An arginine on a loop of the sulfur carrier protein ThiS marks one edge of the target site. From there the surface runs past a phenylalanine and a lysine, across strands carrying a methionine and an isoleucine, and out to a tail ending in two glycines.

Target sequence: MIRVNGKEFSWEEGMTVRRLLELKKYAYPRIMIKINGQFVRDENFDTTVIHDGDDVQCIHLMAGG

Starting binder, a helical miniprotein of 88 residues: SDREFEDKVMNALADLIQAAKRGNRRLLARQASKLLRVAKRAARSGQKESARRIFNKFISLVSEGDDDDDEARILVRILRAIMRLVLQ

Structure prediction before any mutation:
């Protein structure tokens, strides 16, 4: 399990930031990502692996809702 | 280096946006002050253009949403004020 914005979320081996955004159906580029307090560049979404127990913050750039 | 400064600016912007979304005035003021210090450092280090580009990108992205969004309006005001003070 990982945490996404403070809520538990299913984790899978090899999950990248890109894969997480696909599962959450978040629109790019309206999202900033921090893993354990560290900003992740958009260009690294495909290669940044999320590990079990990671704390992920998905920060929406003022999209309604 | 340029990448290191860009990461610091992006991290400070993320914290500011998050504070605005939470509606916490004290936290928002703290994060705005942090972003101002980062912007001042960028200006002194020859990174003014890079920081300005990032700020303008965020203003554009935040402004694509609902104009009635109070959080978006205050964020734009903060970003523009910092640009006027230290990134001109």

Nothing here is measured: all structures and effects on binding are computed predictions.

At the start, binder helix 1 pairs E6 and D7 with target R41, and D15 with target K34, while helix 3 rests F58 on target M32 and L61. Each mutant is built on and compared with the parent, the best design so far.

The first substitution is K21N, at a helix 1 lysine that lies against target H60. In this binder it improves predicted binding, and the mutant becomes the parent. N21 hydrogen-bonds to the backbone of target H60, and binder I17 now reaches target L61. The short amide probably suits this backbone better than a long, flexible lysine.

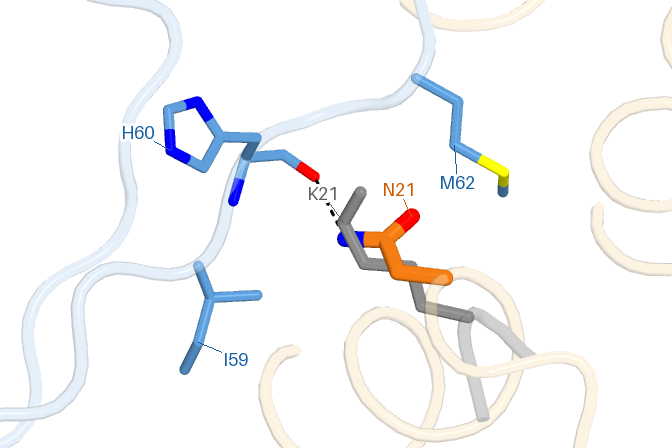
K21N beside target I59, H60 and M62, with the old side chain gray, the new one orange and target residues blue. Only one of the repeated predictions is pictured each time, with dashes for its possible hydrogen bonds; the text counts only contacts that most of the models share.

I17V, Q18A and S33R come together. I17 touches target I59 and L61, Q18 touches target I59 and hydrogen-bonds to Q57, and S33 has no lasting contact. The mutant is predicted to outperform the parent, and all three are kept. V17 and A18 preserve the packing, the Q57 bond goes, and R33 finds no steady partner. Binder N11 gains a hydrogen bond to the backbone of target F39. Smaller side chains may let helix 1 settle better, though no substitution is isolated.

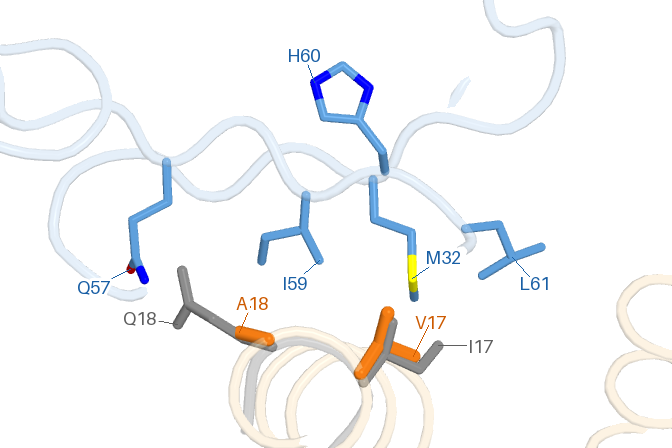
I17V and Q18A with target M32, Q57, I59, H60 and L61.

The next mutant carries R3Q, N11G, F58Y and L75F. On the target, R3 meets R41 and E43, N11 meets F39, F58 covers M32 and L61, and L75 touches M62. Predicted binding drops, so the parent stays. Y58 and F75 keep their partners, but Q3 loses steady contact and G11 only grazes F39. The helix 1 losses are a plausible cause.

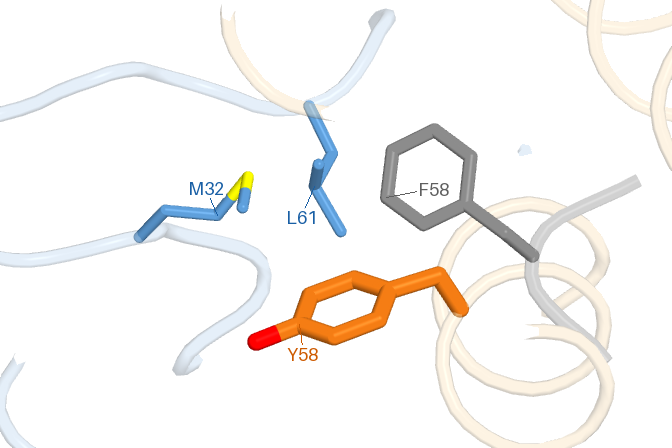
F58Y with target M32 and L61.

L13I alters a leucine that only brushes target M32. Computed affinity holds about steady, and the substitution is not kept. The isoleucine is equally peripheral, which likely explains the result.

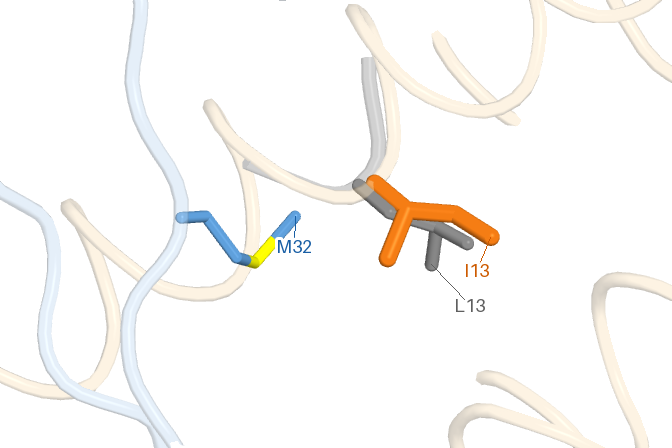
L13I next to target M32.

R3K, E6F, V62L and E71I follow. R3 engages target R41 and E43, E6 forms a salt bridge with R41, V62 rests on target L61, and E71 skims target M62. Together they severely impair predicted binding and are discarded. No reliable bound arrangement emerges, so new contacts cannot be read. Removing an acid beside target R41 may contribute.

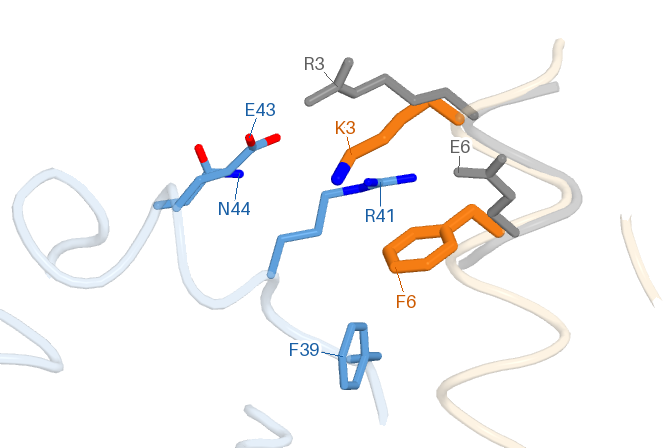
R3K and E6F, laid onto the parent's pose, with target F39, R41, E43 and N44.

R3E reverses a charge. R3 forms a salt bridge with target E43 and a backbone hydrogen bond with target R41, but also lies against that arginine's like charge. The mutant is predicted to perform on par with the parent, which stays. E3 keeps the hydrogen bond and packing, so relief from repulsion perhaps offsets the lost salt bridge.

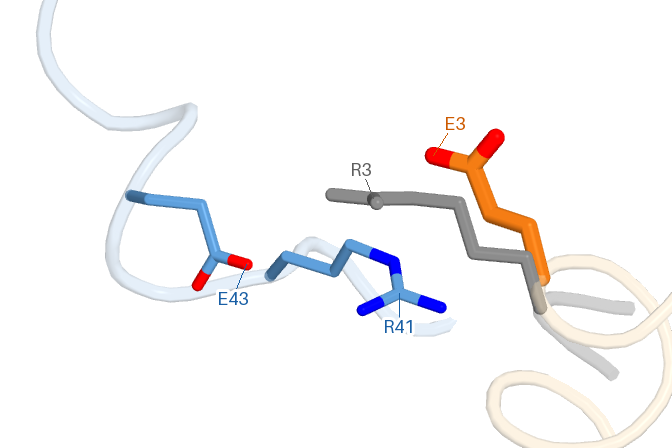
R3E with target R41 and E43.

M10E replaces a methionine lying on target F39. Modelled binding drops, and the parent is retained. E10 still touches F39 and even adds a salt bridge to target R41. Stripping water from a carboxylate beside an aromatic ring probably costs more than the ion pair returns.

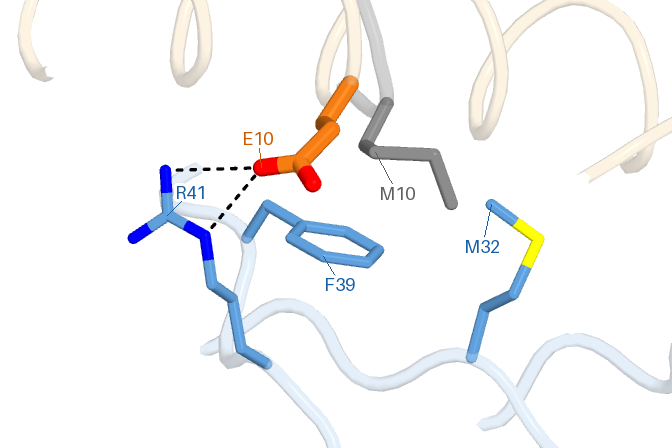
M10E with target M32, F39 and R41.

R3Y, D15E and V62Y change the residues meeting target R41 and E43, K34, and L61, respectively. Predicted affinity falls sharply, and none is kept. The binder cannot be placed with confidence. A tyrosine may be too bulky at position 62, but the effects cannot be separated.

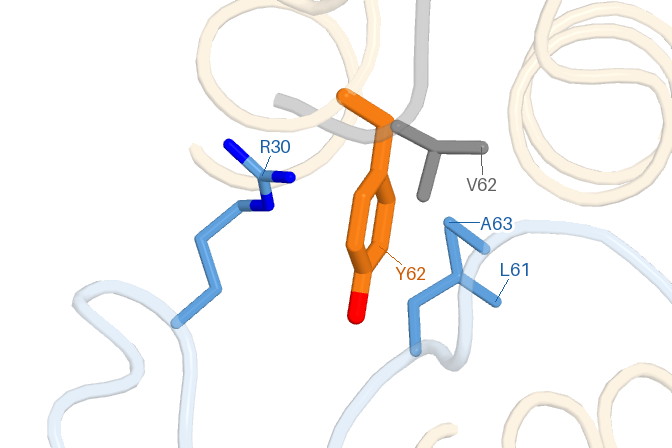
V62Y with target R30, L61 and A63.

Next are L13K, N21K, A72P and L75F. L13 grazes target M32 and N21 bonds to the target H60 backbone, while N21, L75 and, faintly, A72 touch target M62. The set greatly impairs modelled binding and is dropped. With no dependable pose, the explanation is conjecture: proline may disrupt helix 4, and lysine at 13 may unsettle the binder's own packing.

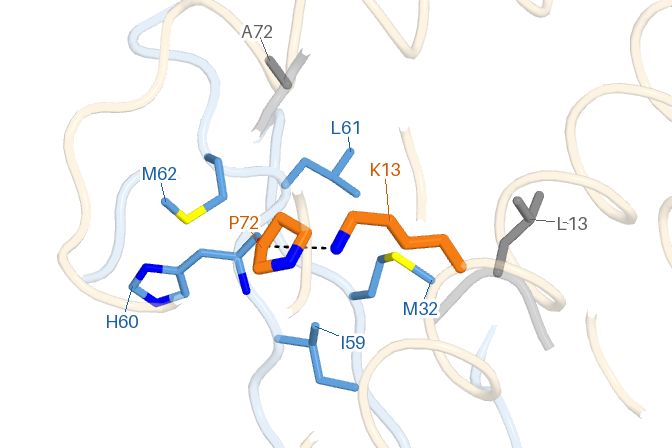
L13K and A72P with target M32, I59, H60, L61 and M62.

Another mutant combines R3Y, D7R, N21Q and L61V. R3 and D7 engage target R41, N21 holds target H60 and M62, and binder L61 lies against target R30 and L61. It is predicted to perform far worse than the parent and is set aside. Its placement is uncertain, although D7R plausibly turns a salt bridge into repulsion.

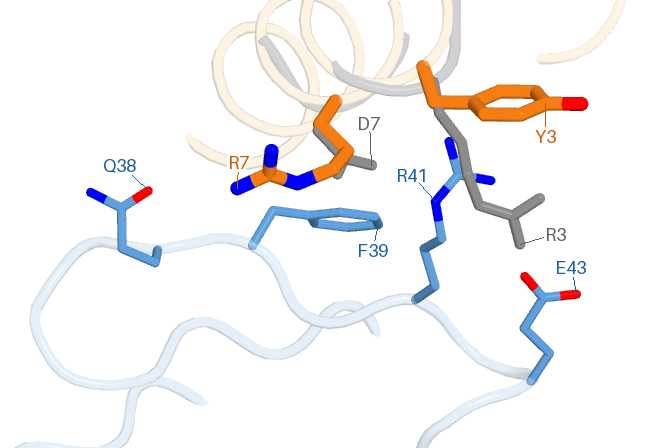
R3Y and D7R, laid onto the parent's pose, with target Q38, F39, R41 and E43.

V17L, D69Y and E71I are introduced together. V17 sits on target I59 and L61, while D69 and E71 barely reach the target's tail. Predicted binding stays roughly level, and the parent is unchanged. L17 adds target M32 and H60, and binder N11 bonds to the backbone of target G37, but Y69 only brushes target A63 and I71 makes no steady contact. The contacts do not explain the lack of gain.

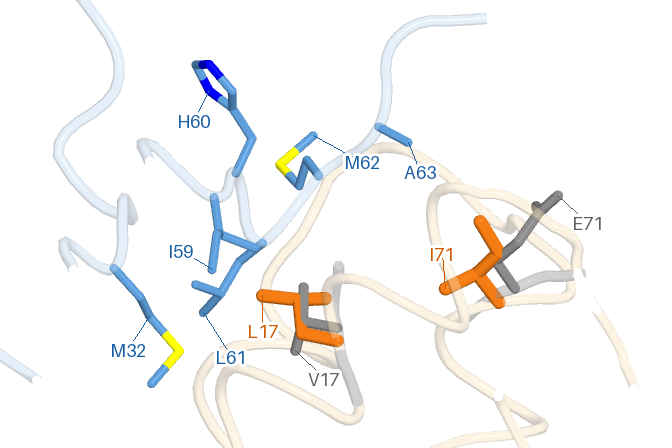
V17L and E71I with target M32 and I59 through A63.

N11Y, A20V and D69F affect an asparagine that touches and hydrogen-bonds to target F39, and two residues at the fringe of target M62. Computed affinity falls steeply, and the parent stays. No trustworthy complex is obtained. One possibility is that a large ring at 11 crowds target F39.

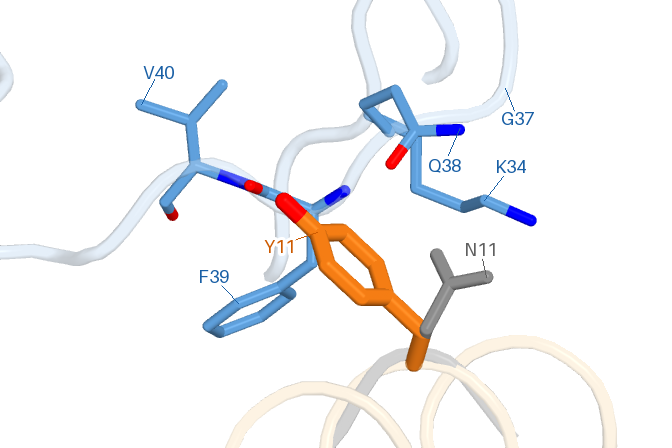
N11Y, laid onto the parent's pose, with target K34, G37, Q38, F39 and V40.

F58Y, V62I and D69Y come next. F58 covers target M32 and L61, V62 touches the same leucine, and D69 skims target M62 and A63. They improve predicted binding and pass into the parent. Y58 keeps its contacts. I62 extends to target A63 and G64, and Y69 lies on target M62. Their backbones hydrogen-bond to those of G64 and A63, respectively. Binder D67 and A72 also meet the tail, while N11 loses its packing against target F39. Securing the tail is the likely benefit, though no single substitution can be credited.

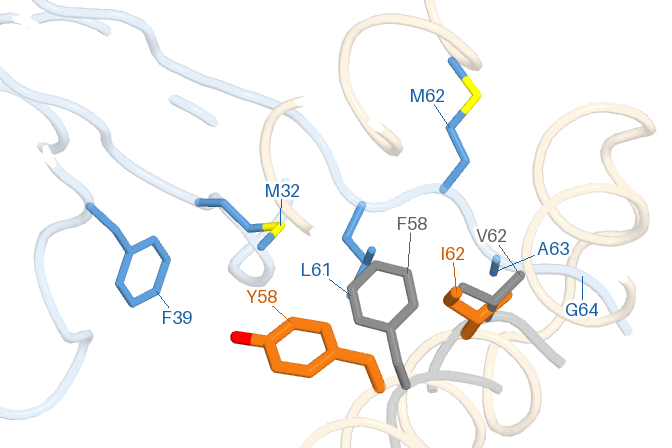
V62I and F58Y with target M32, F39 and L61 through G64.

In the mutant with N11L, V17L and D67W, the old N11 bonds to the target F39 backbone, V17 touches target M32, I59 and L61, and D67 touches target A63. It is predicted to fare far worse than the parent and is discarded. Its pose is unresolved. V17L is tolerated in an earlier combination, so suspicion leans toward lost polarity at 11 or added bulk at 67.

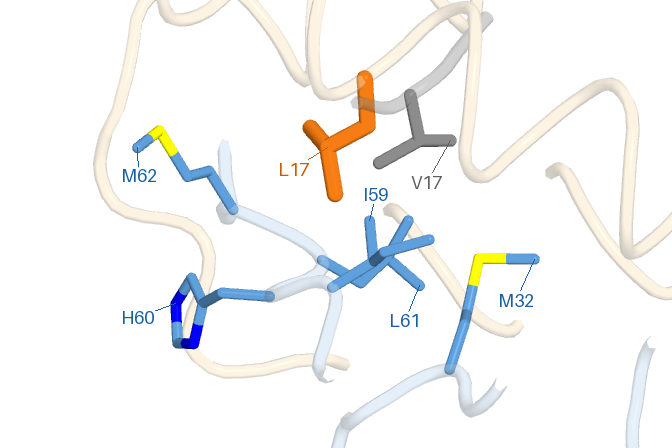
V17L, laid onto the parent's pose, with target M32 and I59 through M62.

N21G, L61V and R73K alter three helices. N21 holds target H60 and M62, binder L61 meets target R30 and L61, and R73 touches target G65. Modelled binding drops heavily, leaving the parent in place. G21 loses the hydrogen bond, V61 no longer reaches R30, and K73 lets go of G65. Binder I62 and D67 also lose tail contacts, although Y69 gains target G64. The losses probably add up.

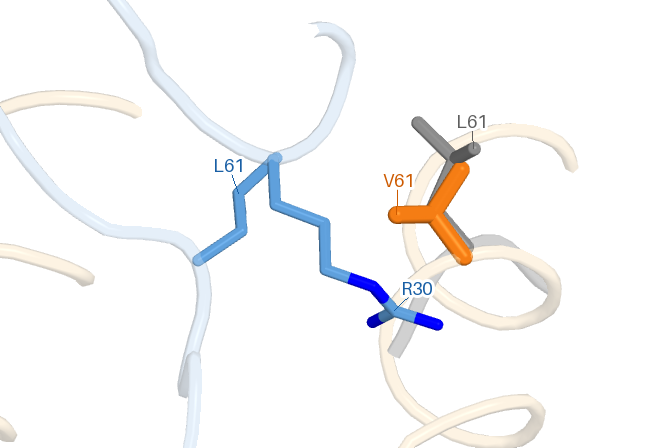
Binder L61V with target R30 and L61.

M10F, N11S, A51V and F55L are combined. M10 rests on target F39, N11 bonds to its backbone, and A51 and F55 have no steady target contact. Predicted affinity rises, and all four are kept. F10 spans target F39 and R41, and S11 hydrogen-bonds to target K34. Binder A14 gains F39, and the D67 backbone bonds to that of target G64. An aromatic ring plausibly suits both phenylalanine and arginine neighbours, but V51 and L55, still without steady contacts, could act indirectly.

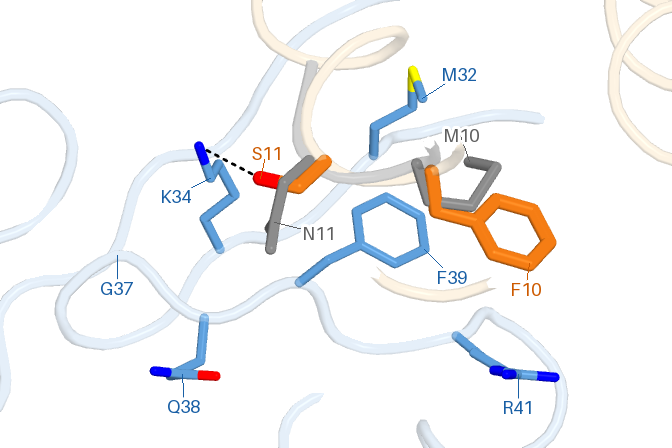
N11S and M10F with target M32, K34, G37, Q38, F39 and R41.

This mutant is the best overall, with a confidently modelled interface and far better predicted binding than the start. It carries M10F, N11S, I17V, Q18A, K21N, S33R, A51V, F55L, F58Y, V62I and D69Y.

Final sequence: SDREFEDKVFSALADLVAAANRGNRRLLARQARKLLRVAKRAARSGQKESVRRILNKYISLISEGDDDYDEARILVRILRAIMRLVLQ

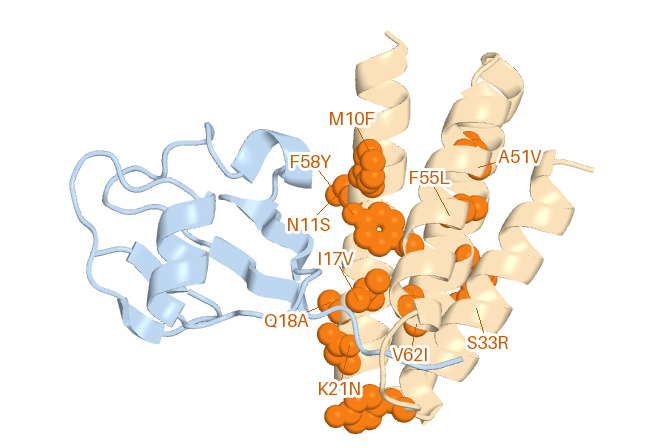
The final complex, with the target pale blue, the binder pale orange and side chains that differ from the start as orange spheres.

The predictions favor a largely nonpolar binder face over target M32, I59 and L61: small residues at 14 and 18, an aliphatic one at 17, an aromatic at 58 and leucine at 61. Around it, the favored designs keep acids at 6 and 7 for target R41 and at 15 for target K34. They place a hydrophobic residue at 10 against target F39, a small polar one at 11, and asparagine at 21 for the target H60 backbone. They also hold the target's tail through packing and backbone hydrogen bonds from binder I62, D67 and Y69.

The clearest thing to avoid is glutamate at binder position 10. On the weaker evidence of combined substitutions, the predictions also disfavor glycine or bulky residues at 11, loss of the acids facing target R41, replacement of N21, valine at 61, leucine or tyrosine at 62, and proline in helix 4.